# A Greasy Patch in an Acidic Frame: Designing a Minibinder Against DUF6950

Some protein surfaces ask for one kind of chemistry. This one asks for two at once. The site is a run of loops and strand edges where aromatic and aliphatic side chains sit close to several acidic ones. A binder must cover the hydrophobic parts without stranding polar groups against them, and must also answer the negative charge nearby. Exposed backbone in the loops adds a third demand, for side chains that can hydrogen bond to it.

The target is a DUF6950 domain-containing protein from Enterobacteriaceae. The binder is a 91-residue helical minibinder whose arginine-rich N-terminal loop leads into a long first helix. Mutations were tried in sequence, each on the best design so far, called the baseline here. Everything below, structures and outcomes alike, is a structural model's prediction: plausible, but not verified by experiment.

Target sequence: MFKKQAQLTDYINSLIGKPLQYGIVDCNIATLKVVDILFDTDYHDKIFQKYTDAKSGYALAKKEIGYTNAVDFLKKYYQETDIPSDGGLTIKKIKAGRLNEYHIGIVYSGFVLALKDGVFQMVPLFDTEYDLLLGVK

Starting binder sequence: MRRRKRRRGLVLLYYYLKQDSKIRRKIRELAKEELSPEEKKKKLKEILREALKVIEEFHPKEAKEYAKEFKEALSDPEMIAQFARALGIRI

In silico complex, binder last:
């Protein structure tokens, strides 16, 4: 839909060049906002500006929206795919730990918006490393 | 999370579907047409072939490397349907 595409574009543009700021501009906030735009949910506001570090953010997301494993949560809305789509997601597992740590990028127009060197940047998807690609069902 | 073999050819194909102005225009027009799912898939398949010609012209090494991947995608109706969904074409 044109309206959702415009909202997605505007949001992605607003993040380019922004430094990481937990609870305001971070991978989870951004991912949840994209989910809200595409699927008409309200997850973003349940945690936005309510935490200031990764640990408390994880705990809050678990409590408020049932976010216990990012991939399991996102598969409610997305599917594994080989074909990218705007608003799709790249997932890269960062560490083999008890907490499922994932580096999440947002696919848009052949690029990925991802945190790189502490700043959200657009990088070509073709040049992006990931373990899993998620697309809209 | 299972490790999957990446389909890099499909990523490159997606890039040209989003970035080539003539191909983008054809996709937008196809999305507006009141056609059967079968006819939309047929037209999308031709648009994908146009994108492959662009890849062959500008990325001949990659075109050769991913040739099997492209052939499989174009011959699989489910893959064509997945491209339609990714591009916002209702089928």
């Amino acid at each position: 839909m044109f309206k959702k595409q415009a909202q997605l574009t505007d949001y992605i543009n607003s993040l380019i060049g922004k430094p990481l700021q937990y609870g305001i501009v971070d991978c989870n906030i951004a991912t949840l906002k994209v989910v809200d735009i595409l699927f008409d949910t309200d997850y973003h506001d349940k945690i936005f500006q309510k935490y200031t570090d990764a640990k408390s953010g994880y705990a809050l997301a678990k409590k408020e929206i049932g976010y216990t494993n990012a991939v399991d949560f996102l598969k409610k809305y997305y599917q594994e795919t080989d074909i990218p789509s705007d608003g799709g997601l790249t997932i890269k597992k960062i560490k083999a730990g008890r907490l499922n740590e994932y580096h999440i990028g947002i696919v848009y127009s052949g690029f990925v918006l991802a945190l790189k060197d502490g700043v959200f940047q657009m990088v070509p998807l073709f040049d992006t490393e990931y373990d899993l690609l998620l697309g809209v069902k | 999370m299972r490790r999957r073999k990446r389909r890099r050819g499909l990523v490159l194909l997606y890039y040209y579907l989003k970035q080539d102005s003539k191909i983008r225009r054809k996709i937008r027009e196809l999305a507006k047409e009141e056609l059967s799912p079968e006819e939309k898939k047929k037209k999308l398949k031709e648009i994908l072939r146009e994108a492959l010609k662009v890849i062959e012209e500008f990325h001949p090494k990659e075109a050769k490397e991913y040739a099997k991947e492209f052939k499989e995608a174009l011959s699989d109706p489910e893959m064509i349907a997945q491209f339609a969904r990714a591009l916002g074409i209702r089928i």

On the target, Glu80, Asp82, Asp86 and Asp131 supply negative charge, while Ile83, Pro84, Phe111, Pro124, Leu125 and Phe126 supply hydrophobic surface. In the starting model, helix 1 of the binder lies across much of this site, the N-terminal loop reaches the acidic residues, and helix 5 touches the edge near Ile83.

## 1. R7Y

The first design carried R7Y, in the binder's N-terminal loop. Its predicted affinity decreased, so the baseline stayed as it was. Arg7 had lain against the target's Asp82 and formed a salt bridge with it. Tyr7 still touched Asp82, but a neutral ring cannot pair with a carboxylate, and that lost charge pairing is the likely reason for the drop. New contacts from Leu10, Met79 and Gln82 to the Thr81–Ile83 stretch did not make up for it.

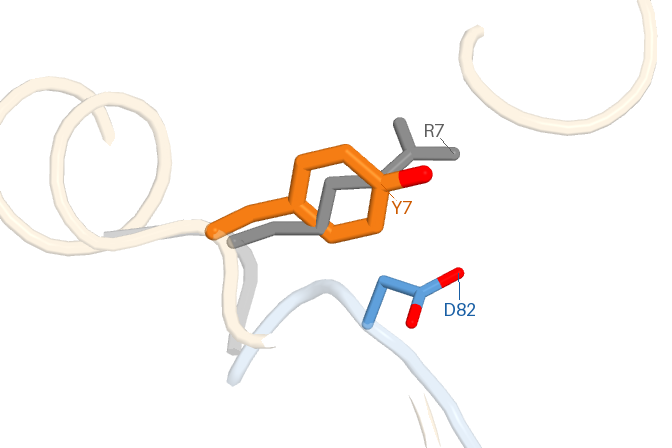
Close-up of R7Y, with the old arginine in gray, the new tyrosine in orange and the target's Asp82 in blue. Each close-up shows one of several predicted models, with close polar atoms joined by dashes; the text goes by what most predictions agree on, which may be fewer bonds.

## 2. K18R + S75G

This design combined K18R, on helix 1, with S75G, on helix 4. It ranked lower than the baseline and was not carried forward. Lys18 had formed a salt bridge with the target's Asp86 and rested against Ser109, and Arg18 did both as well. Position 75 touched nothing on the target before or after. Arg3 even gained a salt bridge with Asp131. The contacts therefore don't explain the loss, and the two mutations can't be separated.

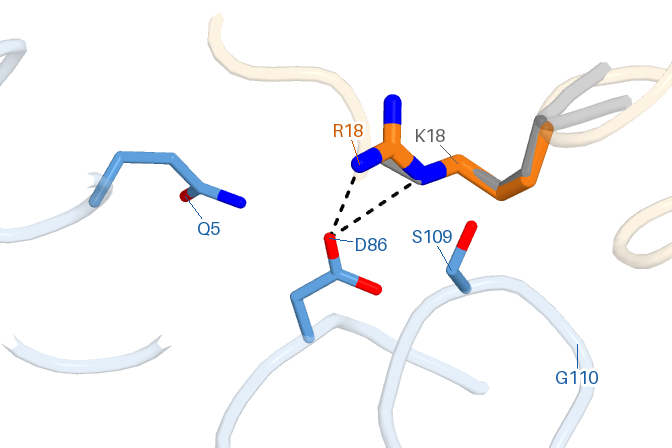
Close-up of K18R beside the target's Asp86, Ser109 and Gly110.

## 3. L12I

Here the single mutation was L12I, in helix 1. The predicted loss was large, and the baseline held. Leu12 had packed against the target's Phe126, and Ile12 still did. The differences lay around it: the binder's Tyr66 lost its contact with Phe126, and Tyr14 lost a hydrogen bond to the backbone of Ser109. Isoleucine is as hydrophobic as leucine but differently shaped, so the likeliest reading is that shape matters at this position as well as greasiness.

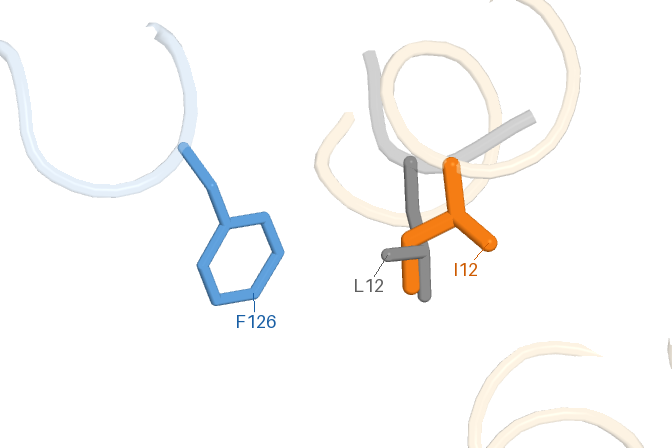
Close-up of L12I against the target's Phe126.

## 4. R6W + R8G

Two neighboring arginines changed together, R6W in the loop and R8G at the start of helix 1. Predicted affinity fell far below the baseline, which remained in place. Arg6 had hydrogen bonded to the backbone of the target's Thr128 and lain against Tyr130. Arg8 had hydrogen bonded to the backbone of Phe126 and covered its ring. The model could not place the mutated residues reliably, so their new contacts can't be read. Glycine has no side chain with which to replace what Arg8 did, though the share owed to each mutation is unknown.

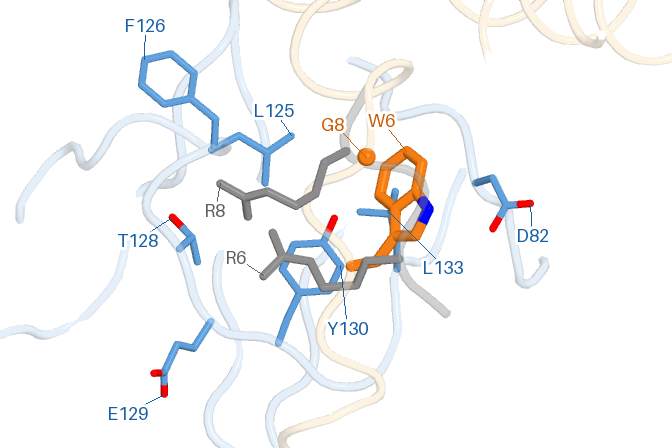
Close-up of R6W and R8G near the target's Phe126, Thr128 and Tyr130.

## 5. L10F

This design changed one residue, L10F, on helix 1. It ranked higher than its predecessor and became the new baseline. Leu10 had made only slight contact with the target's Asp82, Ile83 and Pro84, whereas Phe10 settled firmly against Asp82 and Ile83. A larger aromatic side chain offers more hydrophobic surface to Ile83, which probably accounts for the gain.

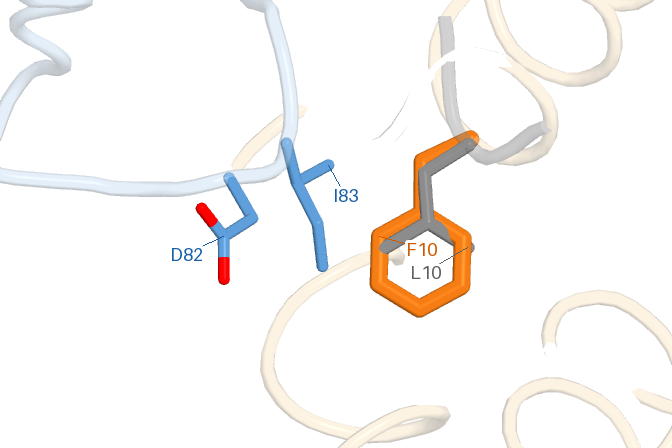
Close-up of L10F beside the target's Asp82 and Ile83.

## 6. K5R + M79F

K5R, in the N-terminal loop, was paired with M79F, on helix 5. The predicted effect was negative, and the baseline did not change. Lys5 had been only marginally in contact with the target's Asp82, and Arg5 had no steady contact at all. Met79 had brushed Ile83, while Phe79 packed against it properly. Elsewhere, Arg6 lost a salt bridge with Glu129. The better contact at position 79 did not produce a better design, and the model doesn't show which change was responsible.

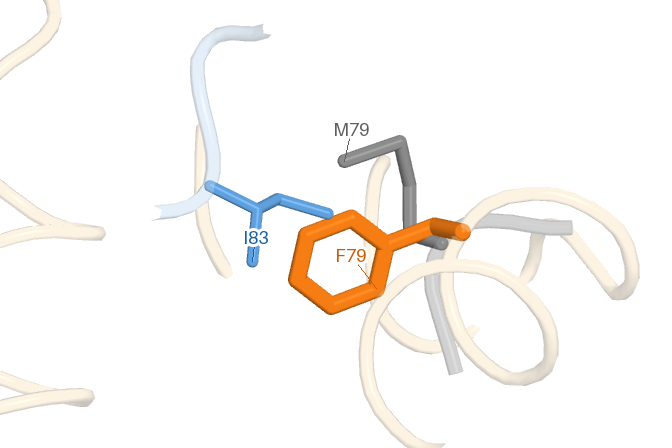
Close-up of M79F beside the target's Ile83.

## 7. R4L + Q19R

The next design joined R4L, in the loop, to Q19R, on helix 1. Predicted affinity was about level with the baseline, which was kept. Arg4 had formed salt bridges with the target's Glu80 and Asp82, and Leu4 had no steady contact. Gln19 had hydrogen bonded to both the backbone and the side chain of Ser109. Arg19 kept only the side-chain bond but added packing on Phe111. Gains at position 19 may have offset losses at position 4, but the pair can't be untangled.

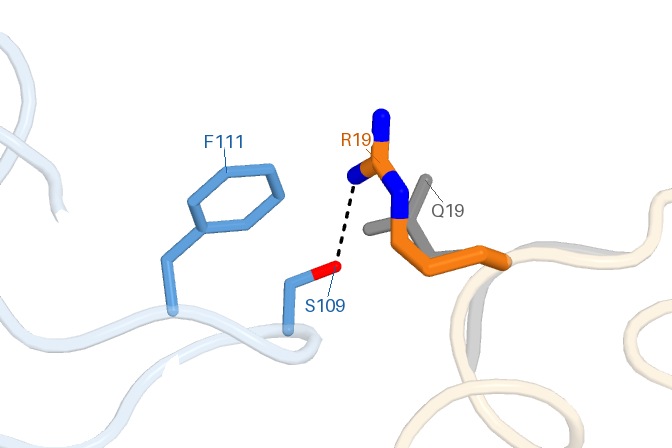
Close-up of Q19R beside the target's Ser109 and Phe111.

## 8. R3H + L12A

R3H, in the loop, was tested along with L12A, on helix 1. This brought a large predicted loss, and the baseline stood. Arg3 had formed a salt bridge with the target's Asp131, which His3 replaced with a hydrogen bond. Ala12 still touched Phe126, but with a much smaller side chain than leucine's. Tyr14 also lost its hydrogen bonds to the backbone of Ser109 and Gly110. Less hydrophobic surface at position 12 is a plausible contributor, though R3H may share the blame.

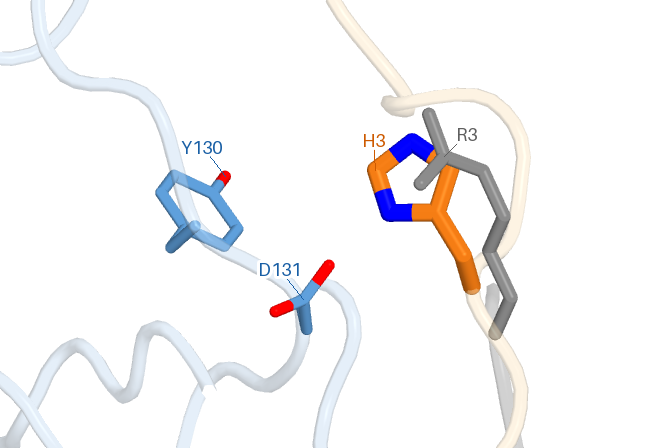
Close-up of R3H beside the target's Tyr130 and Asp131.

## 9. Y14I + M79L

This design put Y14I on helix 1 and M79L on helix 5. Its predicted affinity increased, and it became the new baseline. Tyr14 had been busy: it packed on several target residues from Pro84 to Leu125 and hydrogen bonded to Asp86 and to the backbone of Ser109 and Gly110. Ile14 touched only Ile83 and Pro84. Position 79 stayed at the margin of Ile83, Val11 gained contact with Pro84, and Arg6 lost its salt bridge with Glu129. A tally of contacts would not have predicted this gain. Isoleucine does suit its two hydrophobic neighbors, but M79L may have contributed too.

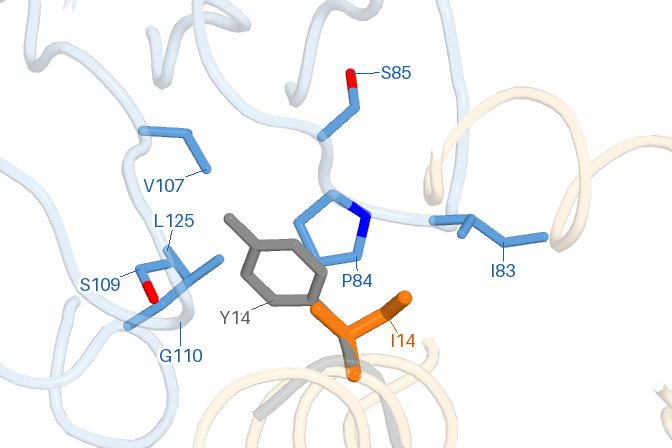
Close-up of Y14I near the target's Ile83, Pro84, Ser109 and Gly110.

## 10. R2L + L79H

R2L, near the start of the loop, came with L79H, on helix 5. The design ranked lower, leaving the baseline intact. Both positions had touched the target only lightly, residue 2 at Asp131 and residue 79 at Ile83, and both still did. The clearer change was at Arg4, which lost its salt bridge with Asp82. Removing a positive charge near Asp131 and placing a more polar ring near Ile83 both run against the local chemistry, but their separate effects are unknown.

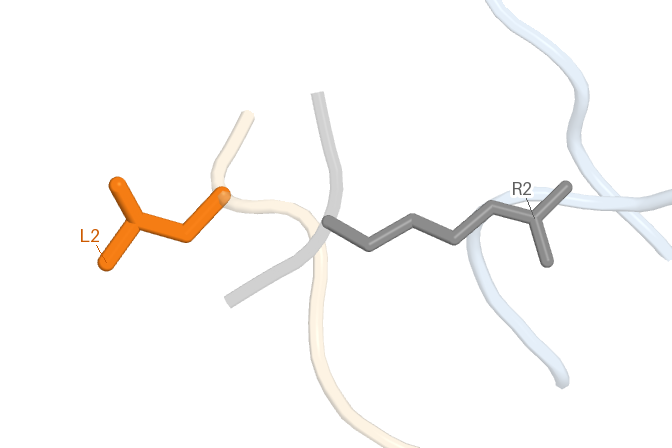
Close-up of R2L, with the old binder laid over the new pose and no target residue near enough to be drawn.

## 11. R8H

R8H was made alone, at the start of helix 1. The predicted loss was large, and the baseline remained. Arg8 had hydrogen bonded to the backbone of the target's Phe126 and packed on its ring, while His8 had no steady contact. Histidine is shorter than arginine and probably could not replace that reach. With no partner mutation here, the loss belongs to this position.

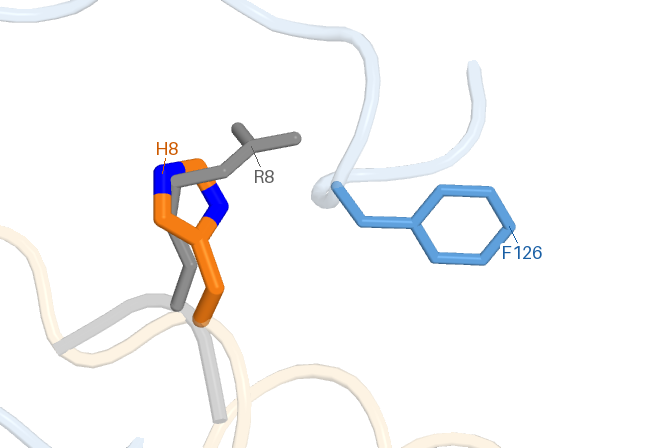
Close-up of R8H beside the target's Phe126.

## 12. R2K + A86L

This time R2K, in the loop, was combined with A86L, on helix 5. Predicted affinity dropped sharply, and the design was set aside. Lys2 lost the light contact that Arg2 had made with the target's Asp131. Leu86 kept the packing on Ser85 and added Ile83, but Ile14 lost its own contact with Ile83. The bulkier leucine may have taken the place of a contact already there, although R2K cannot be ruled out as a cause.

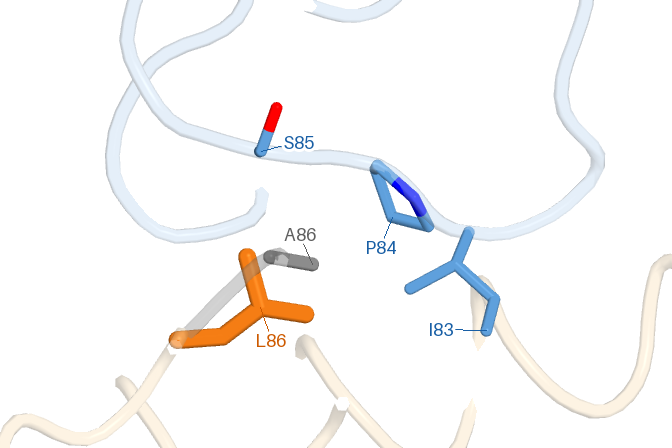
Close-up of A86L beside the target's Ile83, Pro84 and Ser85.

## 13. F10R

F10R returned to position 10 on helix 1. The result was a predicted loss, and phenylalanine stayed in the baseline. Arg10 still packed on the target's Asp82 and Ile83 and gained a salt bridge with Asp82. Arg7, however, lost its own salt bridge with that same residue, while Arg6 regained one with Glu129. The new charge pair seems largely to have replaced an old one, at the cost of an aromatic side chain beside Ile83.

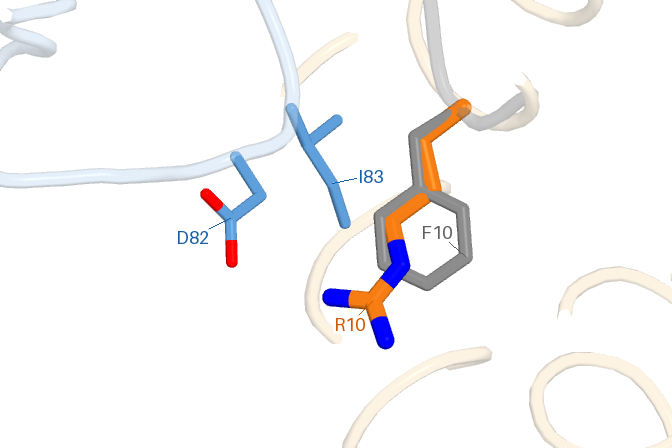
Close-up of F10R beside the target's Asp82 and Ile83.

## 14. V11F

In this design helix 1 carried V11F. It ranked far below the baseline, which was retained. Val11 had packed on the target's Pro84, Leu125 and Phe126, and Phe11 touched the same three. Gln82 even gained hydrogen bonds to Thr81 and to the backbone of Asp82. But Leu12 lost Phe126, and Tyr15 lost Gly110 and Phe111. The extra bulk probably disturbed its neighbors on the helix.

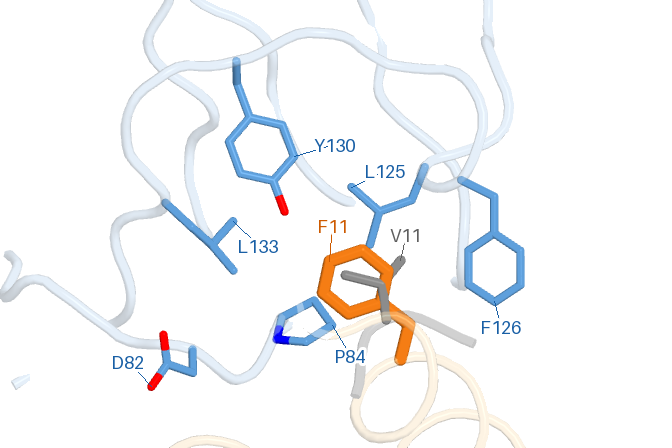
Close-up of V11F near the target's Pro84, Leu125 and Phe126.

## 15. Y15F + E62K

Y15F, on helix 1, was paired with E62K, on helix 4. The design showed a predicted gain and became the new baseline. Tyr15 had packed on the target's Gly110 and Phe111, and Phe15 covered those plus Pro124 and Phe126. Without its hydroxyl the ring is less polar, which suits such hydrophobic company. Glu62 had only grazed Phe126, and Lys62 had no steady contact. Arg8 also gained hydrogen bonds to the backbone of Leu125 and Thr128. The contacts point toward Y15F, but E62K was never tested alone.

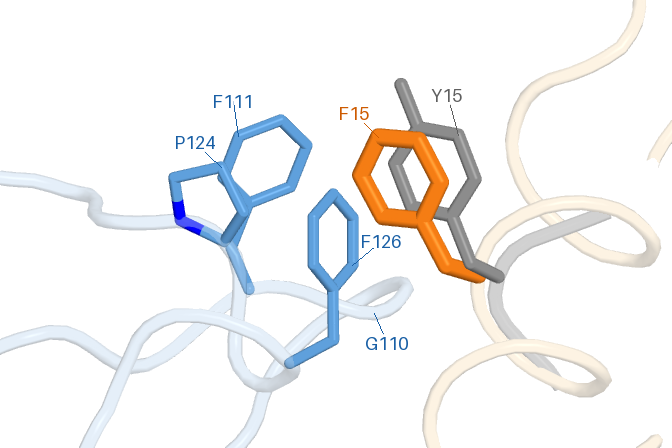
Close-up of Y15F among the target's Gly110, Phe111, Pro124 and Phe126.

## 16. G9A

G9A added a single methyl group at the start of helix 1. Predicted affinity decreased, and the glycine was kept. Residue 9 touched nothing on the target in either version, yet the whole pose shifted. Arg7 lost its salt bridge with Asp82, and Arg8 lost its hydrogen bonds to the backbone of Leu125 and Thr128. The loss probably came through these neighboring arginines, though why one methyl should move them is unclear.

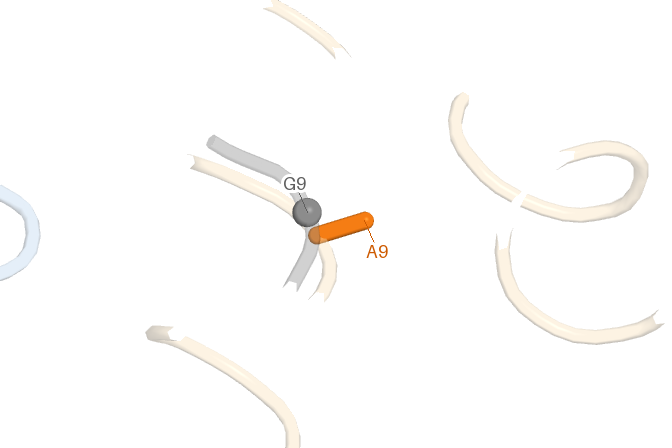
Close-up of G9A, where no target residue is near enough to be drawn.

## 17. R8E + Q19L

Two helix 1 positions changed here, R8E and Q19L. The predicted loss was large, and the baseline stood. Arg8 had hydrogen bonded to the backbone of the target's Leu125, Phe126 and Thr128 and to Tyr130. Gln19 had hydrogen bonded to Ser109 and packed on Phe111. Neither replacement made steady contact, and the pose moved, costing Arg7 its salt bridge with Asp82. Glutamate reverses the charge at position 8, and leucine cannot form the side-chain hydrogen bonds that glutamine did. Both probably hurt, in unknown proportion.

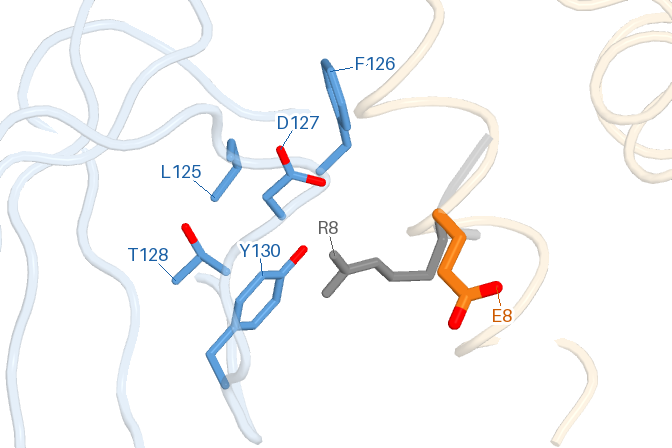
Close-up of R8E near the target's Leu125, Phe126, Thr128 and Tyr130.

## 18. M1E + L12R

The design joined M1E, at the binder's first residue, to L12R, on helix 1. It ranked far lower, and the baseline was unchanged. Met1 had touched the target's Val71 and Leu132 lightly, and Leu12 had packed on Phe126. The model could not settle on a reliable placement for either new residue. Both mutations put charge where a hydrophobic side chain had faced hydrophobic neighbors, a poor match that may explain the result.

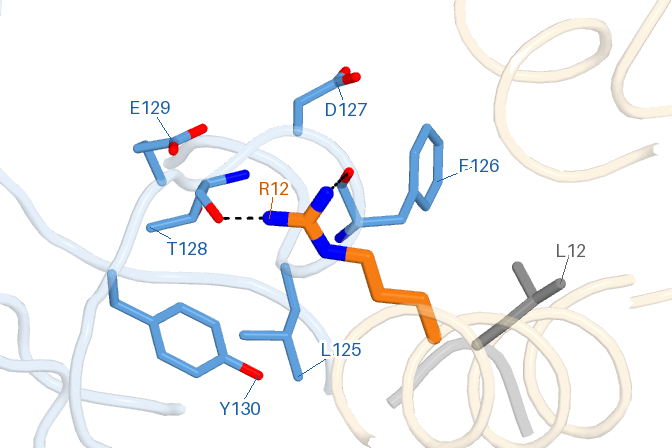
Close-up of L12R near the target's Leu125, Phe126 and Tyr130.

## The best design

The best design overall was the one from section 15, carrying L10F, Y14I, M79L, Y15F and E62K. It ranked far higher than the starting binder, with an interface the model predicts confidently.

Final binder sequence: MRRRKRRRGFVLLIFYLKQDSKIRRKIRELAKEELSPEEKKKKLKEILREALKVIEEFHPKKAKEYAKEFKEALSDPELIAQFARALGIRI

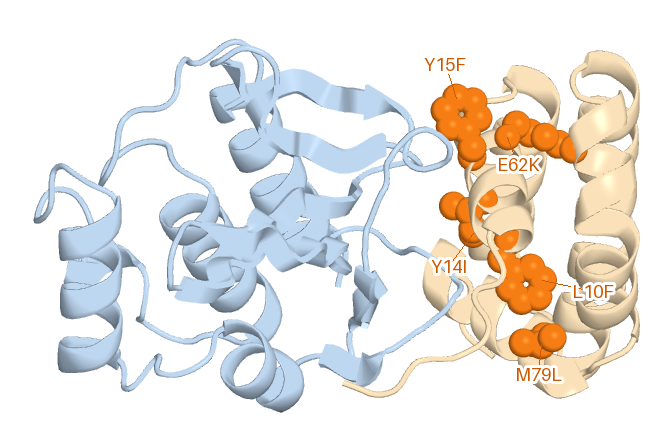
The whole final complex, with the target in pale blue, the binder in pale orange and the side chains that differ from the start as orange spheres.

## What this target wants from a binder

The predictions favor a first helix that presents a fitted hydrophobic face, flanked by positive charge. Position 12 should be leucine: isoleucine alone was far worse, and alanine and arginine each failed in company with another mutation. Position 10 favors phenylalanine beside the target's Ile83, over both leucine and arginine. Position 11 favors compact valine, since phenylalanine touched the same residues and still lost. Isoleucine at 14 and phenylalanine at 15 both belong to the best design, but each arrived with a partner, so their individual credit is less certain.

Arginine at position 8 looks essential. Its side chain hydrogen bonds to the backbone of the Leu125–Thr128 stretch, and glycine, histidine and glutamate all ranked far lower, histidine on its own. Arginine at position 7 answers Asp82, and tyrosine there was worse. Lysine at 18 pairs with Asp86, and the one design with arginine there did worse, though it also changed residue 75. Glutamine at 19 serves Ser109 well; arginine was tolerated alongside R4L, while leucine appeared only in a much poorer design. The salt bridges of Arg4 may matter less, with the same caveat about paired mutations.

What to avoid, on these predictions, is charge at position 12, added bulk at position 11, and any change to the glycine at position 9, where even a methyl group was costly. Extra bulk at position 86 is also suspect, though it was tested only in a pair. The broader lesson is that more contacts did not reliably mean a better design. Fit counted for more, along with keeping the neighboring contacts in place.